# Fitting an antibody to a phage integrase surface

How do you grip a surface that offers charge and grease side by side? Our target, a phage integrase family protein from an unclassified Streptomyces, posed that problem with an acidic, proline-flanked loop, a helix mixing polar side chains with a leucine, and a neighboring strand. The binder was an antibody Fv. Every structure and effect here came from computational prediction of the interface, with nothing measured.

The target: MTQVEQPANLNRWTDSAARLITLILIRCGLRVSDACTIQFDCLLHDGQGAPYLRYFNKMSREAAVPIDEEIETEIRAQQQRILQRWPDGNPHLFPRLKGNADGTRHSYR

The starting antibody: VH: QVQLQQSGAELMKPGASVKISCKSTGYTFTKFDMEWIKQRPGHGLEWIGEIDPEDGKTNYNEKFKGKATFTADTSSNTAYMQLSSLTFEDSAVYYCARRGMKSVRSLFNYWGQGTSVTVSS VL: DIVMTQSPSSLSASLGGRVTITCKASQDIDRYLGWYQHRPGKGPRLLIHYGSLLYPGIPSRFSGGGSGRDYSFNISNLEPEDIATYYCLQVYSPSTFGGGTKLEIK

Folding the sequences together gives this model.
Amino acid sequence: MTQVEQPANLNRWTDSAARLITLILIRCGLRVSDACTIQFDCLLHDGQGAPYLRYFNKMSREAAVPIDEEIETEIRAQQQRILQRWPDGNPHLFPRLKGNADGTRHSYR
Amino acid sequence: QVQLQQSGAELMKPGASVKISCKSTGYTFTKFDMEWIKQRPGHGLEWIGEIDPEDGKTNYNEKFKGKATFTADTSSNTAYMQLSSLTFEDSAVYYCARRGMKSVRSLFNYWGQGTSVTVSS
Amino acid sequence: DIVMTQSPSSLSASLGGRVTITCKASQDIDRYLGWYQHRPGKGPRLLIHYGSLLYPGIPSRFSGGGSGRDYSFNISNLEPEDIATYYCLQVYSPSTFGGGTKLEIK
Repeated sequence: MTQVEQPANLNRWTDSAARLITLILIRCGLRVSDACTIQFDCLLHDGQGAPYLRYFNKMSREAAVPIDEEIETEIRAQQQRILQRWPDGNPHLFPRLKGNADGTRHSYR
Repeated sequence: QVQLQQSGAELMKPGASVKISCKSTGYTFTKFDMEWIKQRPGHGLEWIGEIDPEDGKTNYNEKFKGKATFTADTSSNTAYMQLSSLTFEDSAVYYCARRGMKSVRSLFNYWGQGTSVTVSS
Repeated sequence: DIVMTQSPSSLSASLGGRVTITCKASQDIDRYLGWYQHRPGKGPRLLIHYGSLLYPGIPSRFSGGGSGRDYSFNISNLEPEDIATYYCLQVYSPSTFGGGTKLEIK
């Protein structure tokens, strides 16, 4: 736990999250606002094991898009980073870091 | 720091009822579900059910419906499990455990020390 | 109810060694599974959650993996304090535990 809360570690965390958001925007075609509000429990698998990303669109309606192995791997890495900071869990895949001790606020970007 | 402190060991007769307490400190009691777990001597862990302290909603393992009753007292941050009509099969160590965040499928993150119940004639 | 079949029921290994424990679910549980250590006289301790994610404060010699119905748990570089019973727990639907694995160290 010694390095996670330092400013340099926060910048690396933010960079990793921004990279994942960028991958989602480019490969999944989501709007920025939809990507920033993705829930923590966003991975779905069909009956063949193929991964999908669950999100909520502008109308707050549930939707899903297929994703590749790289995006699935990066989402799980993000989930691990979140659970290191919030061991009880977090409702957001991209929670706001500063001023968010209980983790209930989401990222704007 | 999250702590769950359970009530002490109980020696009971068949047919009686017992009430086990689980006092929570170090977190907001109403924001997390409380789980109850049974372990008989020589057996593994068995989920009894859960309670949401915010509204008192419960979910019971079907096996324990009619046997276990959960309540929660938000003024004392204490969850309770009552076991009724005790039999020798109810002799076990009972645990409370706090789940993680309600908004996700969370695990049982923090556990009490256990309460031993012995049913003996 | 989802049945969790945990194997083996017991095992013995040497200090510094490695062990593997498995759990098979009766249906797909989508990695909603955790691994617990239970030492006598203490409450269980969460080691791995969400199938493979290390719980904060747990040494990295503990690991988990798998997906769907088939999950594994590993301990490397075994230490004396690892003497315990280990359980999987699924939380996909009404929670159920595996039968447990009692670990002894020679």

Numbering runs sequentially along each chain. Antibody residues are marked HC (heavy chain) or LC (light chain), and unmarked residues are the target's. Each variant was compared with its parent, the best design up to then.

At the outset, HC Arg98 formed a salt bridge with Asp88 and HC Phe32 rested against it, while CDR-L2 lay over Gln80, Leu83 and Pro87.

## HC Asn109Phe and LC Pro56Leu

We began with HC Asn109Phe and LC Pro56Leu, and modelled binding dropped sharply. In CDR-H3, HC Asn109 had hydrogen-bonded to Asp88 and the Pro87 backbone, while LC Pro56 in CDR-L2 had leaned on Pro87. Afterward, the antibody could not be placed with confidence. Phenylalanine cannot make those bonds, and leucine lacks proline's rigidity, so either could have been responsible.

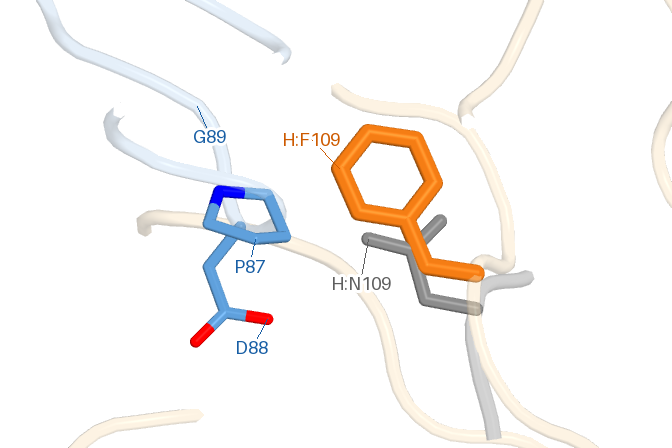
HC Asn109Phe near Pro87, Asp88 and Gly89, with the old side chain gray, the new one orange and the target blue. Only one of the repeated predictions is pictured each time, with dashes for its possible hydrogen bonds; the text follows the consensus of the predictions, so the two can differ.

## HC Tyr110Asn

In the HC Tyr110Asn variant, predicted recognition was intact. This CDR-H3 ring had only grazed Asp88, and asparagine made no lasting contact, so there was apparently little to lose. We kept the parent.

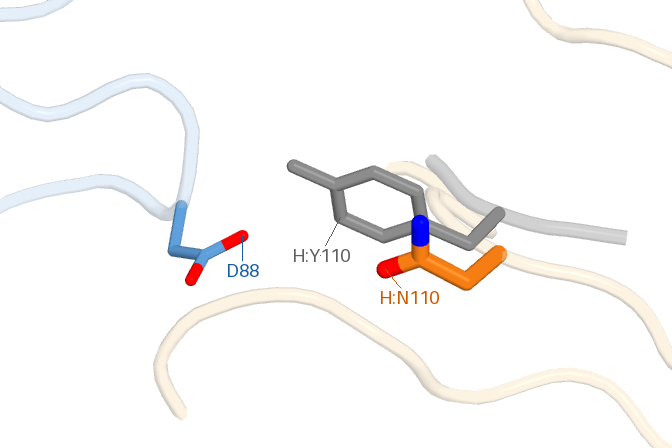
HC Tyr110Asn beside Asp88.

## LC Tyr32Leu and Tyr55Phe

With LC Tyr32Leu and Tyr55Phe, the modelled complex seemed just as tightly bound. The CDR-L1 leucine gave up a faint touch on Asp41, which CDR-H3 also released. In CDR-L2, phenylalanine covered Pro87 as tyrosine had, suggesting that the ring sufficed here. Neither mutation was retained.

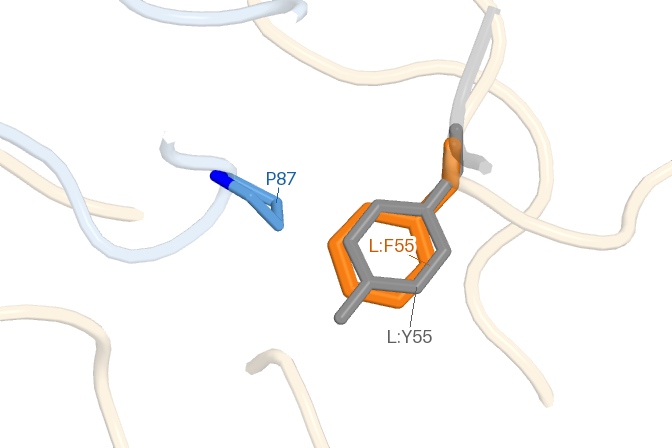
LC Tyr55Phe at Pro87, with the old binder overlaid on the new pose.

## HC Lys31Glu and Ser106Met

So here's the deal with HC Lys31Glu and Ser106Met: the variant was predicted to bind better. HC position 31, in CDR-H1, made no steady contact before or after. In CDR-H3, however, methionine reached Asp88 and Gly89, which serine had not. HC Met101 and HC Val104 gained packing on Pro91, although contacts with Asp41 and Leu83 were lost. Fuller coverage of the loop plausibly helped, but the mutations were not separated. Both went forward.

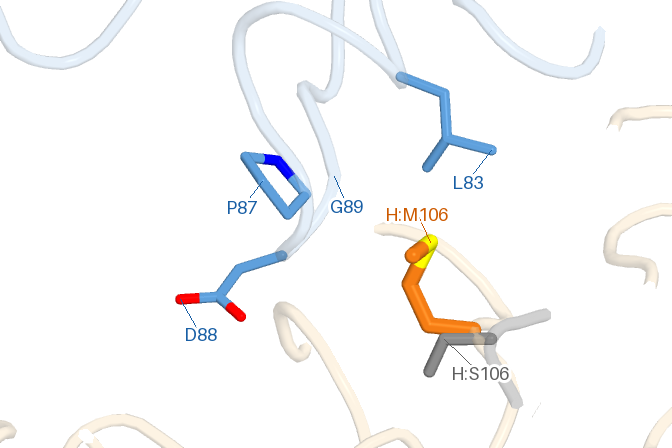
HC Ser106Met with Leu83, Pro87, Asp88 and Gly89.

## HC Met101Arg

The HC Met101Arg variant kept its predicted affinity. This CDR-H3 position retained its backbone hydrogen bond to Asp88 but lost methionine's packing from Gly89 to Pro91. Perhaps in compensation, HC Val104 reached Asn90 and HC Asn109 bonded to the Pro87 backbone. The parent stayed.

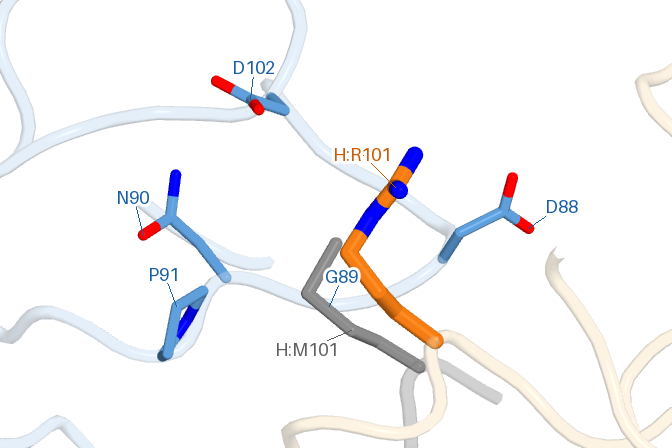
HC Met101Arg with Asp88, Gly89, Asn90, Pro91 and Asp102.

## HC Met101Arg and LC Asp30Glu

We tried HC Met101Arg with LC Asp30Glu, and binding rose, according to the model. Much the same exchange occurred along the loop, now with arginine lying against Asp88 and HC Ser103 against Pro91. In CDR-L1, aspartate had brushed Leu44 and His45, and glutamate brushed only Leu44. Since arginine alone had been neutral, the longer acid seemed to matter, by itself or in combination, though its contacts did not show why. This became the parent.

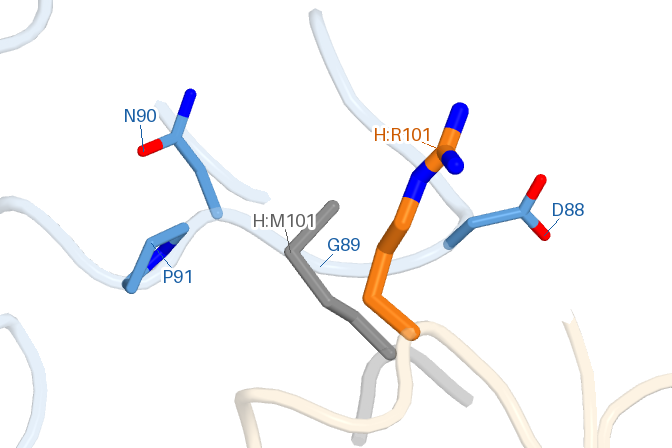
HC Met101Arg along Asp88, Gly89, Asn90 and Pro91.

## HC Asp33Tyr and Ser103Gly

In the HC Asp33Tyr and Ser103Gly variant, predicted recognition was poorer. Neither CDR-H1 side chain engaged the target, while glycine nearly lost serine's hold on Pro91. Glycine may also have loosened CDR-H3, though an indirect effect of tyrosine remained possible. Both were dropped.

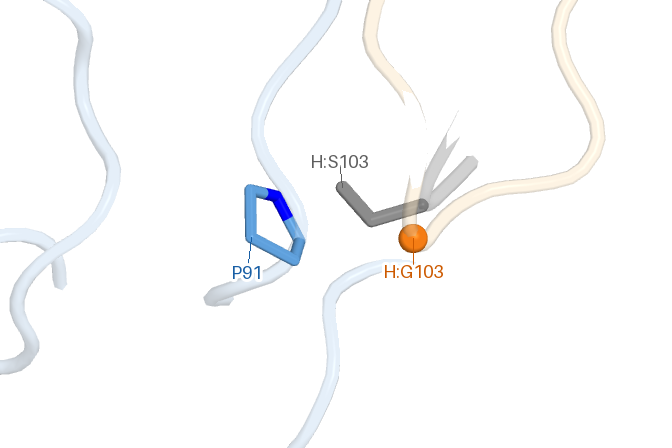
HC Ser103Gly next to Pro91.

## LC Tyr55His

With LC Tyr55His, the complex looked about as tightly bound in the prediction. Tyrosine had covered Leu83 and Pro87 and bonded to the Pro87 backbone. The smaller histidine only skimmed both, and the LC Leu54 backbone lost its bond to Gln84. New packing of HC Met106 on Gly89 may have offset this. Tyrosine stayed.

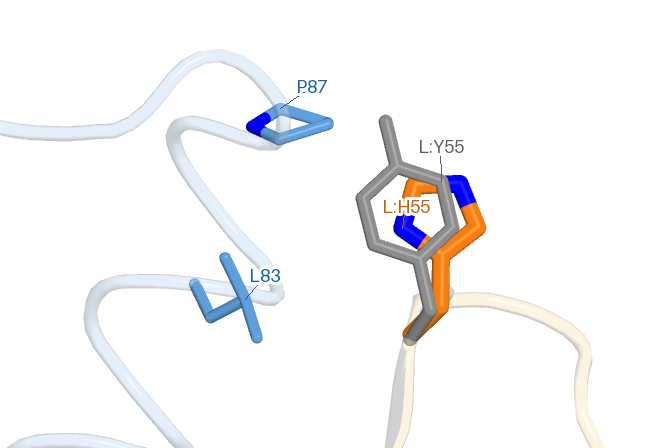
LC Tyr55His beside Leu83 and Pro87.

## LC Ser52Arg and Leu53Ile

As for LC Ser52Arg and Leu53Ile, both in CDR-L2, the variant was expected to bind worse. Serine had sat lightly against Arg76, whereas arginine, possibly repelled, found no steady partner. Leucine had packed against Phe40, Gln79 and Gln80, while isoleucine, branching nearer the backbone, met Gln80 and Leu83. The antibody shifted, gaining some contacts but breaking hydrogen bonds to His45 and Pro87. We kept neither mutation.

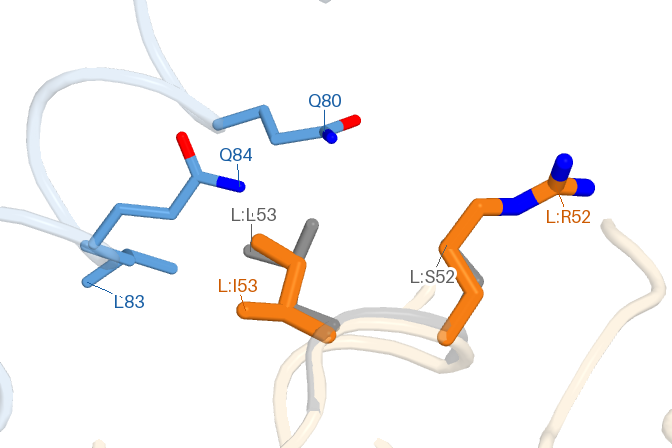
LC Leu53Ile and Ser52Arg near Gln80, Leu83 and Gln84, with the old binder overlaid on the new pose.

## HC Arg101Trp and LC Arg31Asp

The HC Arg101Trp and LC Arg31Asp variant lost predicted affinity. In CDR-L1, aspartate turned a like-charge encounter with Arg76 into a salt bridge, but surrendered a hydrogen bond to His45. Tryptophan kept the backbone bond to Asp88 yet packed on His106 instead, and neighboring contacts with Pro87, Asn90 and Pro91 disappeared. Those losses may have outweighed the charge pairing. The parent stood.

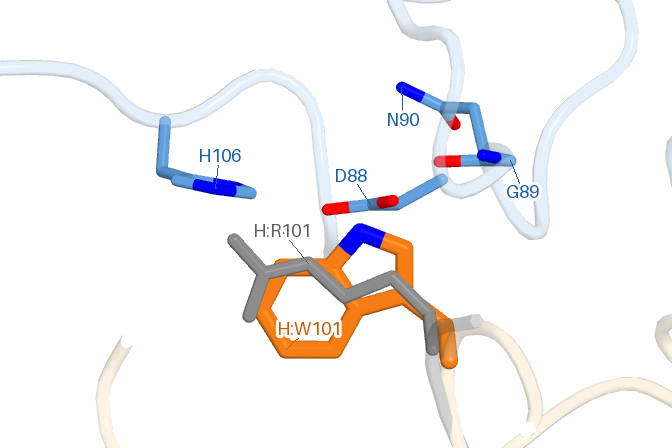
HC Arg101Trp with Asp88, Gly89, Asn90 and His106.

## HC Arg101Trp and Met106Ser

We tried HC Arg101Trp with Met106Ser, and computed binding fell steeply. Tryptophan again kept the backbone bond, now lying on Gly89 and Pro91, while serine hardly reached Asp88. The pose moved: HC Val104 left Asn90 and Pro91 for Phe40, and HC Arg105 paired with Asp41. A disturbed fit around the loop seemed the likely cost, and we discarded the pair.

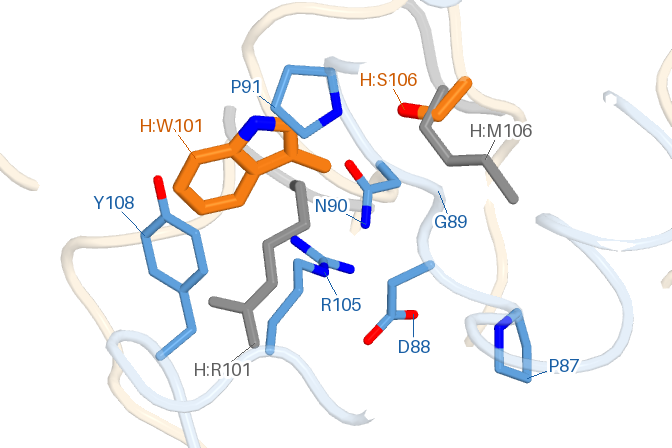
HC Arg101Trp and Met106Ser with the target's Pro87 to Pro91, Arg105 and Tyr108.

## LC His49Phe

In the LC His49Phe variant, modelled recognition was essentially unchanged. This framework position kept Leu83 and added Phe40, natural partners for a nonpolar ring. But the LC Leu54 backbone bond to Gln84 vanished, perhaps cancelling the benefit. Histidine remained.

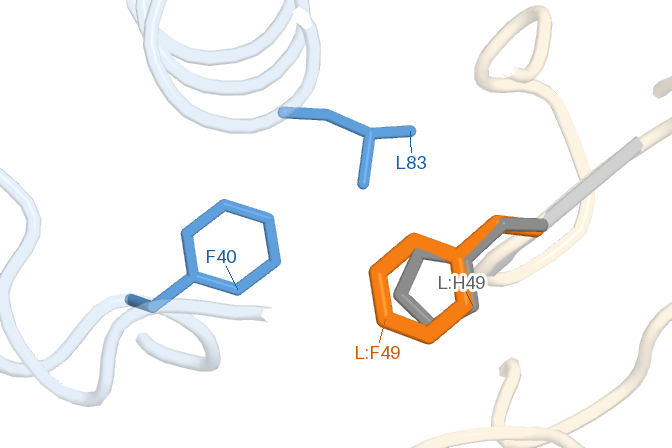
LC His49Phe against Phe40 and Leu83.

## HC Met106Ser and LC Arg31Glu

With HC Met106Ser and LC Arg31Glu, the predicted complex seemed more loosely bound. Glutamate preserved the His45 hydrogen bond and added a salt bridge to Arg76. Serine, though, again gave up methionine's packing on Asp88, and contacts with Asn90, Gln79 and Gln80 fell away. Both variants that restored serine had suffered, which pointed toward methionine's value without isolating it. Neither mutation went forward.

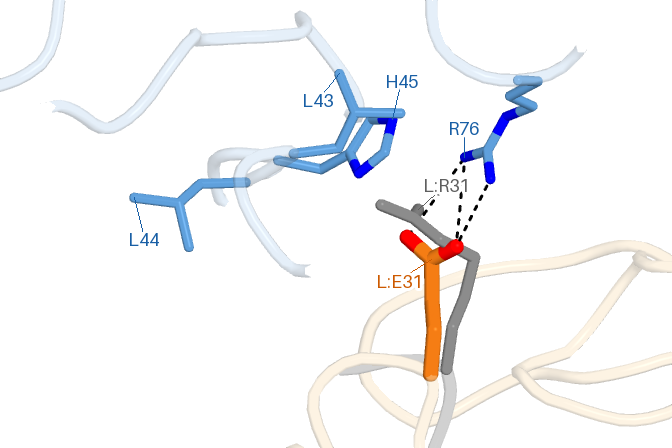
LC Arg31Glu among Leu43, Leu44, His45 and Arg76.

## LC Arg31Leu

And here's how LC Arg31Leu fared: it was predicted to bind better. Leucine traded the His45 hydrogen bond for packing on Leu43 and His45, removing the positive charge beside Arg76. The LC Tyr50 backbone also gained a bond to Arg76. Nonpolar contact and relief of repulsion probably both contributed, and this became the parent.

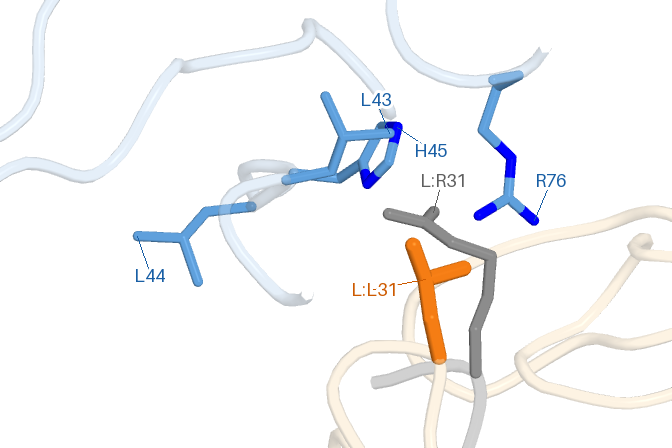
LC Arg31Leu among Leu43, Leu44, His45 and Arg76.

## LC Asp28Glu

The LC Asp28Glu variant held on to its computed affinity. Both acids merely grazed His45 from CDR-L1, so extra length apparently bought nothing. We kept aspartate.

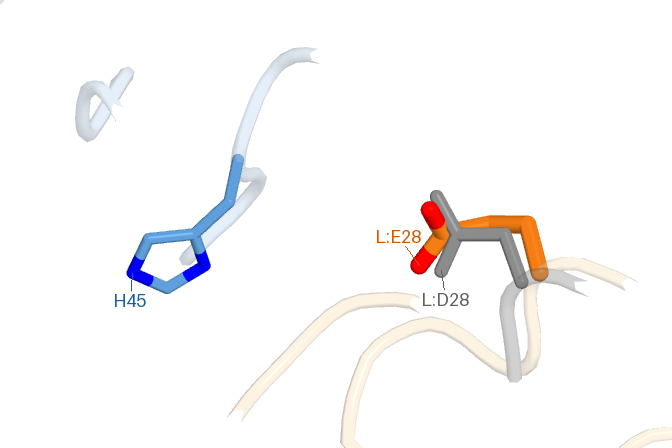
LC Asp28Glu near His45.

## What this target wanted

The best design carried HC Lys31Glu, Met101Arg and Ser106Met with LC Asp30Glu and Arg31Leu. It was predicted to bind far better than the start, with a confidently modelled interface.

Its sequence: VH: QVQLQQSGAELMKPGASVKISCKSTGYTFTEFDMEWIKQRPGHGLEWIGEIDPEDGKTNYNEKFKGKATFTADTSSNTAYMQLSSLTFEDSAVYYCARRGRKSVRMLFNYWGQGTSVTVSS VL: DIVMTQSPSSLSASLGGRVTITCKASQDIELYLGWYQHRPGKGPRLLIHYGSLLYPGIPSRFSGGGSGRDYSFNISNLEPEDIATYYCLQVYSPSTFGGGTKLEIK

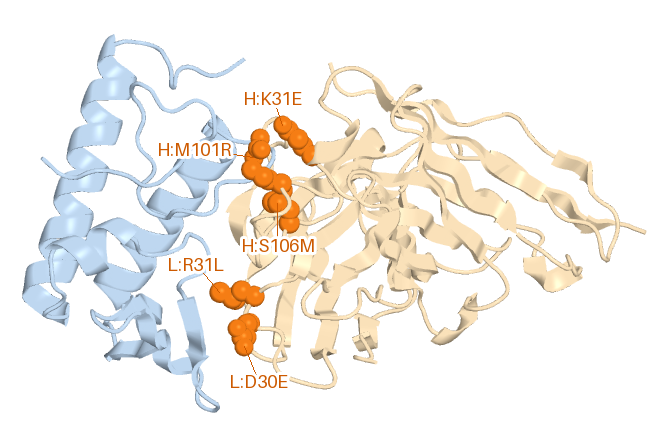
The whole final complex, with the target pale blue, the binder pale orange and the changed side chains as orange spheres.

The predictions favored enclosing Asp88 with a positive charge at HC 98, a hydrogen-bonding amide at HC 109, a backbone bond from HC 101, and packing from HC Phe32 and a long, flexible HC Met106. Beside them, the compact HC Ser103 and HC Val104 covered Pro91.

Along the helix, they favored a small polar LC Ser52 bonding to Arg76, with LC Tyr50 and LC Leu53 spread across Phe40 and Gln79. Near Leu83, LC positions 49 and 55 each tolerated other rings. At the strands, they favored nonpolar leucine at LC 31 and glutamate at LC 30, which ultimately formed a salt bridge with Arg54.

The models argued against positive charge facing Arg76. Less certainly, since these came in pairs, they disfavored bulky aromatics at HC 101 or 109, shrinking HC 103 or 106, and replacing LC Pro56 or LC Leu53. New salt bridges never rescued a variant that had lost packing on the Asp88 loop.